The target was 6,7-dimethyl-8-ribityllumazine synthase from Verrucomicrobiota.

Target sequence: MSRLSPEPSNIDGSDFRVAIVAARYNQIYVDGLLFGVQAALAKAGVLEEKIIIERVPGSNELPIAARLMAGKADFDAIVALGVIIAGGTKHFELVADSSNIGLQQVALELGIPVVNGVIVGDNEDLVKERCVGRIPKGAEFGQCALEMAQLRRDYR

Starting minibinder sequence: SDIDFDELSVDDQEEEVEEGLDELDELIEEKKEEGDEEADEYQLFLNAIRQMLADFKEEVDEDDEEIARQYFKIAAKPVKKLIERLEQ

This is the structural model for those sequences.
Amino acid sequence: MSRLSPEPSNIDGSDFRVAIVAARYNQIYVDGLLFGVQAALAKAGVLEEKIIIERVPGSNELPIAARLMAGKADFDAIVALGVIIAGGTKHFELVADSSNIGLQQVALELGIPVVNGVIVGDNEDLVKERCVGRIPKGAEFGQCALEMAQLRRDYR
Amino acid sequence: SDIDFDELSVDDQEEEVEEGLDELDELIEEKKEEGDEEADEYQLFLNAIRQMLADFKEEVDEDDEEIARQYFKIAAKPVKKLIERLEQ
Repeated sequence: MSRLSPEPSNIDGSDFRVAIVAARYNQIYVDGLLFGVQAALAKAGVLEEKIIIERVPGSNELPIAARLMAGKADFDAIVALGVIIAGGTKHFELVADSSNIGLQQVALELGIPVVNGVIVGDNEDLVKERCVGRIPKGAEFGQCALEMAQLRRDYR
Repeated sequence: SDIDFDELSVDDQEEEVEEGLDELDELIEEKKEEGDEEADEYQLFLNAIRQMLADFKEEVDEDDEEIARQYFKIAAKPVKKLIERLEQ
């Protein structure tokens, strides 16, 4: 399989349950990512009622929210969405590192794939293109969730 | 959640989404004229929604109405949210 092929042509998502946890910070960009994820999941047949979305204040809250959601339902994959734009200090790197570590811990502790959809950029133009531009990263995160959900089912 | 949207025919759902996109166009132009710093982001998001629907229409010629309804619902949510944000 080519890693450059974005379409989920061989994944039937009609039985999947997918959690999405999305930060409110940088909301227009995160909403662009969320739109892309939902479009990719719908294309694979994931039913709307099987896509559970929670909003949290910022990227630091994504790991705990994912953990809490996984305590209420059996999800095939979790997608975490956030946008961190550099503010001229190292603070943004610390937030990104903390979020990334937390998401990986949740995934490994629970055996549930967690797609890290936190976009970190040091300029707003790059973030715009990835989040709300012509080919947003949201669709790529959705495809990753589908592939990991299928992998998890294959080894359950 | 707009329960009336879910009860519409698929054709009416598409029309509602298109009308919302047209309203967004007008609101975004107003914000550009007012010098709103986020106007470019709204424009890009609107363009992304239109592109998704255009791509979907090429594929739906071979798909059933249920997937079409899901696509229109996915588009309708950000359209409604952006309109609400721009009217404030």

All structures and outcomes described here were computed predictions, and none was measured in an assay.

## Candidate 1

The first edit was L to I at position 44, in helix 3 of the binder, where leucine rested against target K128 and V132. This variant was predicted to bind far less tightly than the starting design, which remained the running best. It could not be placed reliably on the target. Since the two side chains are isomers, shape was the likely cause: isoleucine branches next to the backbone and may fit this helical site poorly.

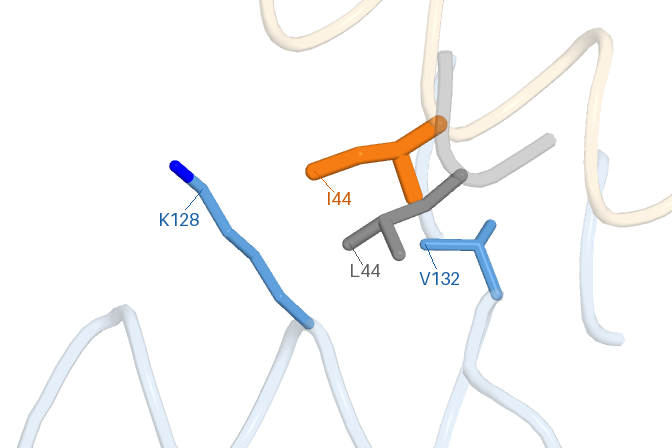
L to I at position 44, with the old side chain in gray, the new one in orange, and target K128 and V132 in blue. Each close-up shows one of several predicted models, with close polar atoms joined by dashes; a bond that most other predictions lack is treated as absent in the text.

## Candidate 2

This candidate combined Y to L at position 42, L to M at position 44 and R to E at position 85. Binder Y42 had touched target I28, L44 had met K128 and V132, and R85, in helix 4, had grazed Q27. The result was modelled as about as tight a binder as the running best, and was not kept. L42 and M44 preserved the old contacts, while E85 hydrogen-bonded to target Q27. Flexible, unbranched methionine seemed an adequate substitute for leucine.

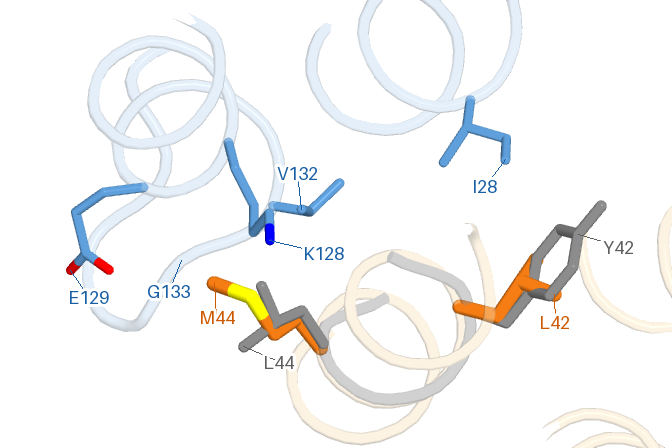
L to M at position 44 and Y to L at position 42, with target I28, K128 and V132.

## Candidate 3

The edits were E to H at position 41, E to K at position 59 and K to R at position 81. The old residues had formed salt bridges with target K128, K43 and D31, respectively, and E41 had also touched target I28 and hydrogen-bonded to Y29. With these edits, the binder was predicted to hold the target far less firmly, and they were discarded. No dependable bound arrangement emerged. Removing two acids that faced lysines may have been responsible, although no edit was tested alone.

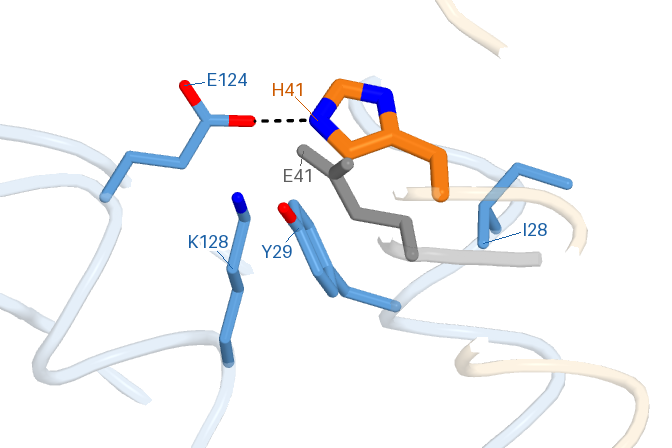
E to H at position 41, with target I28, Y29, E124 and K128.

## Candidate 4

Next came M to F at position 52 and I to V at position 74. Both old residues had lain against target F35, from helices 3 and 4 respectively, and I74 had also met Q38. The computed effect on binding was positive, and this candidate became the running best. F52 reached target F35, A39 and K43, V74 kept the old contacts, and binder D55 replaced E59 in the salt bridge to K43. The aromatic ring plausibly covered more of the target helix, though the valine may also have contributed.

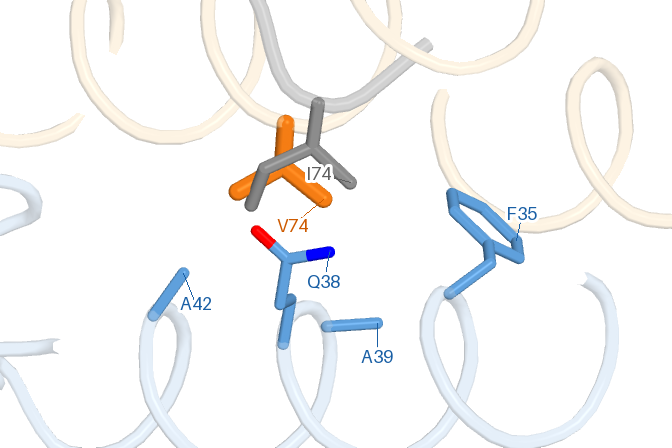
I to V at position 74, with target F35, Q38, A39 and A42.

## Candidate 5

This candidate carried D to W at position 40, K to N at position 81 and R to L at position 85. Binder D40 had brushed target K128, while K81 and R85 had both formed salt bridges with target D31. Predicted binding went down sharply, and the edits were dropped. W40 found no stable partner, and N81 and L85 only skimmed the target. The loss of both positive charges beside D31 offered a likely explanation.

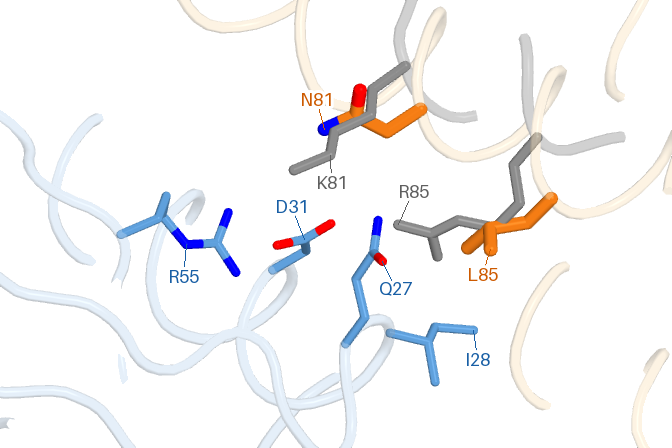
K to N at position 81 and R to L at position 85, with target Q27, I28, D31 and R55.

## Candidate 6

The single edit was Q to S at position 70, in helix 4, where glutamine had touched target L47 and hydrogen-bonded to the backbone of E48. The serine variant was predicted to bind more tightly than the running best and took its place. S70 kept both interactions, while binder F52 gained contact with target A42 and binder E66 with L47. A shorter polar side chain may have let the surfaces settle closer.

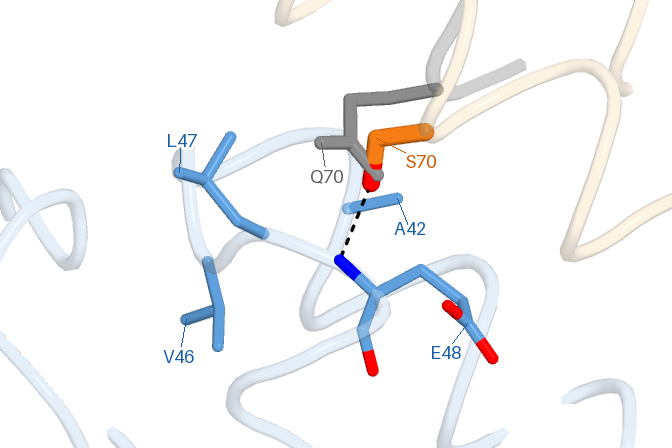
Q to S at position 70, with target A42, V46, L47 and E48.

## Candidate 7

Helix 3 received L to H at position 44 and A to V at position 48. Binder L44 had contacted target K128, V132 and G133, whereas A48 had scarcely reached F35. The resulting design was modelled as a far looser binder than the running best and was set aside. V48 rested on F35, but H44 made only glancing contacts, and the binder lost its salt bridge to K128 and hydrogen bond to Y29. Polar histidine probably suited this patch poorly, although the valine could not be excluded as a cause.

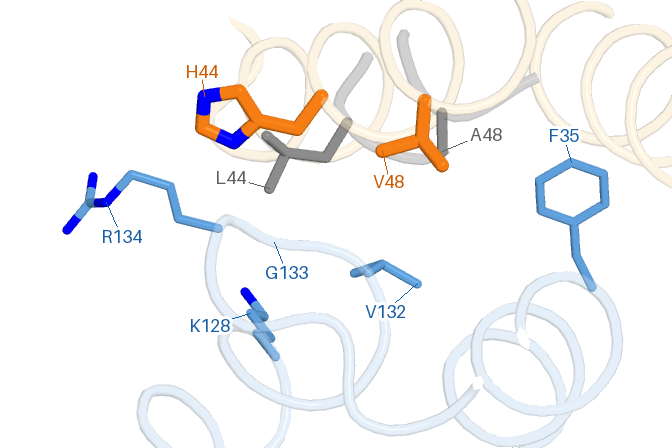
L to H at position 44 and A to V at position 48, with target F35, K128, V132, G133 and R134.

## Candidate 8

The edits were F to H at position 45, K to D at position 73 and V to T at position 74. Binder F45 had covered target I28, D31, G32 and F35; K73 had touched target E48; and V74 had met F35, Q38 and E48. So edited, the binder was expected to hold the target much less firmly, and the running best stood. H45 retained only D31, T74 left F35, and D73 put a negative charge beside E48. Reduced hydrophobic contact and charge repulsion may both have mattered.

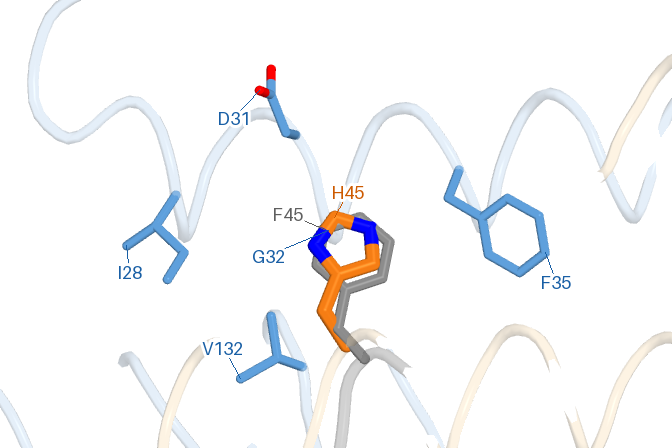
F to H at position 45, with target I28, D31, G32, F35 and V132.

## Candidate 9

The edit V to P at position 10 lay in helix 2, where valine had made no lasting contact with the target. Its predicted effect on binding was roughly neutral, and it was not retained. Proline also stayed clear of the target, so any backbone disturbance was presumably too remote to affect the interface.

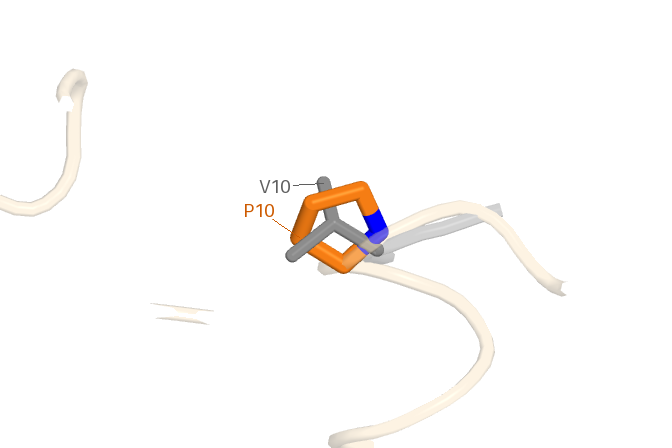
V to P at position 10, with no target residue near enough to be drawn.

## Candidate 10

This candidate joined D to E at position 40, A to M at position 48 and P to A at position 78. Binder D40 had paired with target K128, A48 had grazed F35, and P78 had rested on that same ring. Computed binding went up, and all three edits entered the running best. E40 and A78 kept their predecessors' contacts, while M48 extended to target G32, V132 and P136. Binder F52 shifted from target A42 and K43 to G36 and P136. Methionine may have filled unused space, and removing proline may have steadied helix 4, but the contributions were not separated.

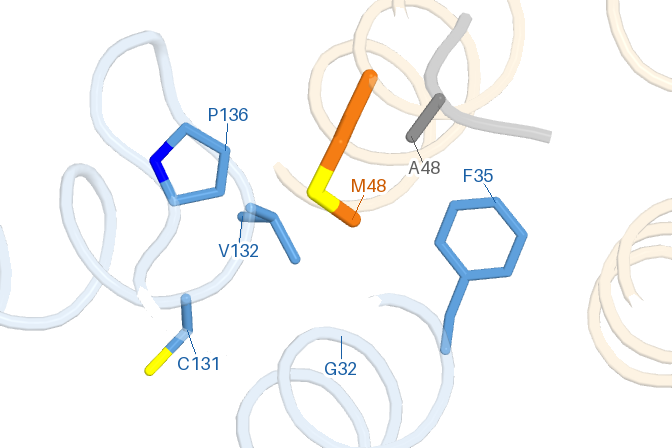
A to M at position 48, with target G32, F35, V132 and P136.

## Candidate 11

Helix 4 received Y to I at position 71 and K to Y at position 77. Binder Y71 had lain against target A39 and K43, and K77 had formed a salt bridge with E48. This variant was predicted to bind less tightly than the running best and was dropped. I71 touched target A42 and K43, Y77 had no consistent partner, and binder F52 lost target G36, P136 and A139. Either the missing charge pair or the altered packing could have accounted for the decline.

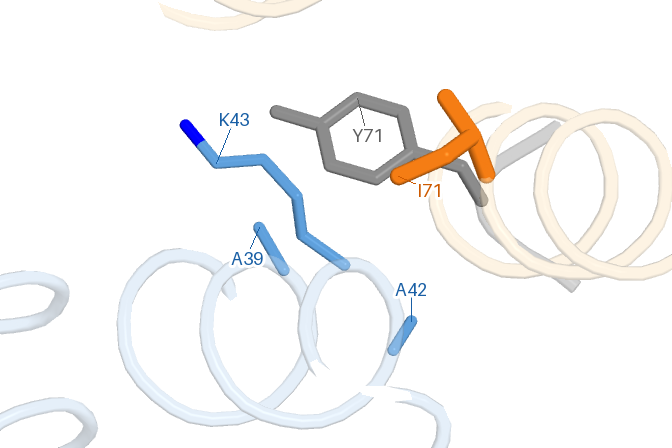
Y to I at position 71, with target A39, A42 and K43.

## Candidate 12

The edits were E to K at position 41, F to I at position 56 and K to A at position 73. Binder E41 had engaged target I28, Y29 and K128 while lying near the like-charged E124; F56 had touched K43; and K73 had paired with E48. The result was computed to be a far looser binder than the running best and was not kept. K41 gained a salt bridge to E124 but lost the one to K128 and the hydrogen bond to Y29, while I56 and A73 disengaged. The new charge pair apparently could not offset the combined losses.

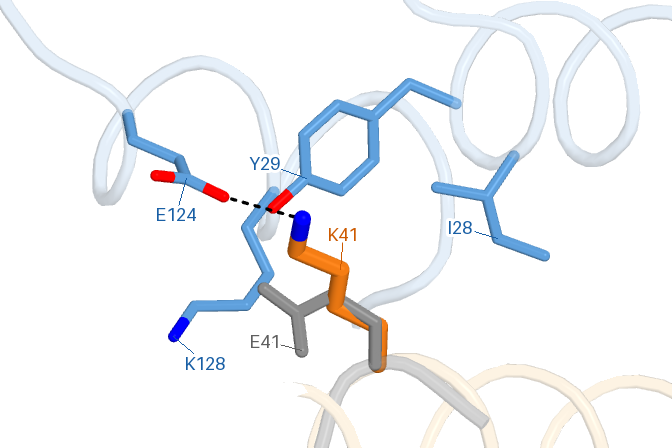
E to K at position 41, with target I28, Y29, E124 and K128.

## Candidate 13

Here M to L at position 48 accompanied R to Q at position 85. Binder M48 had contacted target G32, V132 and P136, and R85 had lightly touched Q27, I28 and D31. With these edits, the binder was predicted to hold the target about as firmly, leaving the running best unchanged. L48 met target F35 and P136, and Q85 hydrogen-bonded to D31, which suggested that either sizeable aliphatic side chain could serve at position 48.

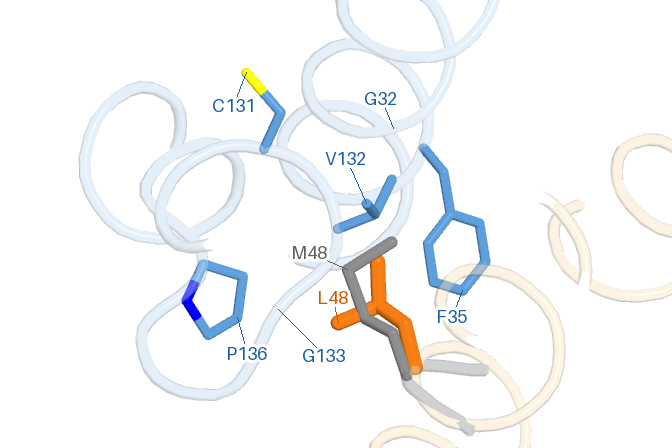
M to L at position 48, with target G32, F35, V132 and P136.

## Candidate 14

This candidate combined L to T at position 44, Y to M at position 71 and K to R at position 77. Binder L44 had touched target K128 and V132, Y71 had met A39 and K43, and K77 had paired with E48. The modelled effect on binding was negative, and the edits were discarded. Each new residue kept those partners, but binder E40 lost its salt bridge to target K128, and binder F56 lost K43. The contacts explained the result only partly; threonine, branched like isoleucine, may have fitted position 44 poorly.

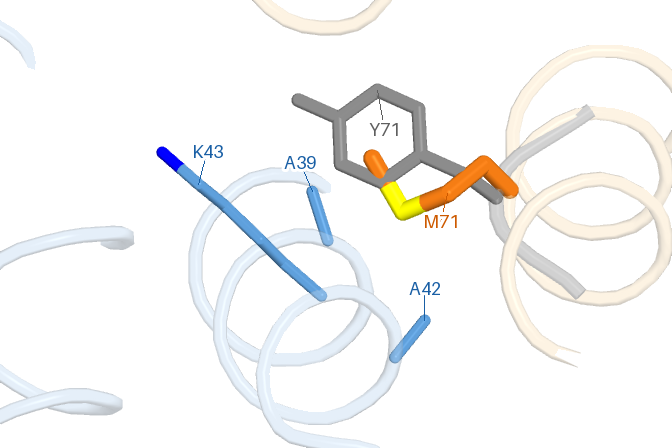
Y to M at position 71, with target A39, A42 and K43.

## Candidate 15

The edit was F to E at position 45, whose ring had spanned target I28, D31, G32, F35 and V132. Predicted binding fell steeply, and the edit was rejected. E45 kept only V132. The likely reason was that a broad hydrophobic contact had given way to a charge that was costly to bury, particularly near target D31.

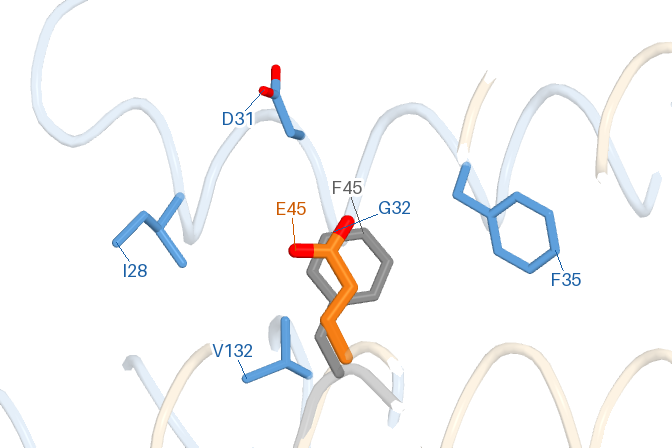
F to E at position 45, with target I28, D31, G32, F35 and V132.

## The resulting design

Candidate 10 was the overall best, with far better predicted binding than the start. It differed from the starting binder in carrying E40, M48, F52, S70, V74 and A78.

Final sequence: SDIDFDELSVDDQEEEVEEGLDELDELIEEKKEEGDEEAEEYQLFLNMIRQFLADFKEEVDEDDEEIARSYFKVAAKAVKKLIERLEQ

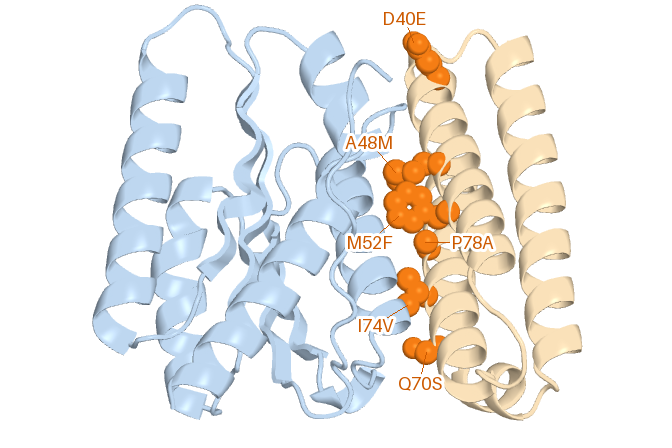
The final complex, with the target in pale blue, the binder in pale orange and the side chains that differ from the start as orange spheres.

The predictions favored a hydrophobic face on binder helices 3 and 4, built around target F35 and extending to V132 and P136. Single edits supported phenylalanine at position 45, leucine at 44 and a small polar serine at 70. Combined edits pointed, less certainly, to phenylalanine at 52, methionine or leucine at 48, and compact nonpolar residues at 74 and 78.

Around this core, the predictions favored complementary charges: acids at binder positions 40 and 41 for target K128, with E41 also hydrogen-bonding to Y29, and lysines at 73 and 77 for target E48 and at 81 for target D31. They disfavored polar or charged residues at 45, histidine or branching next to the backbone at 44, and combinations that removed those complementary charges.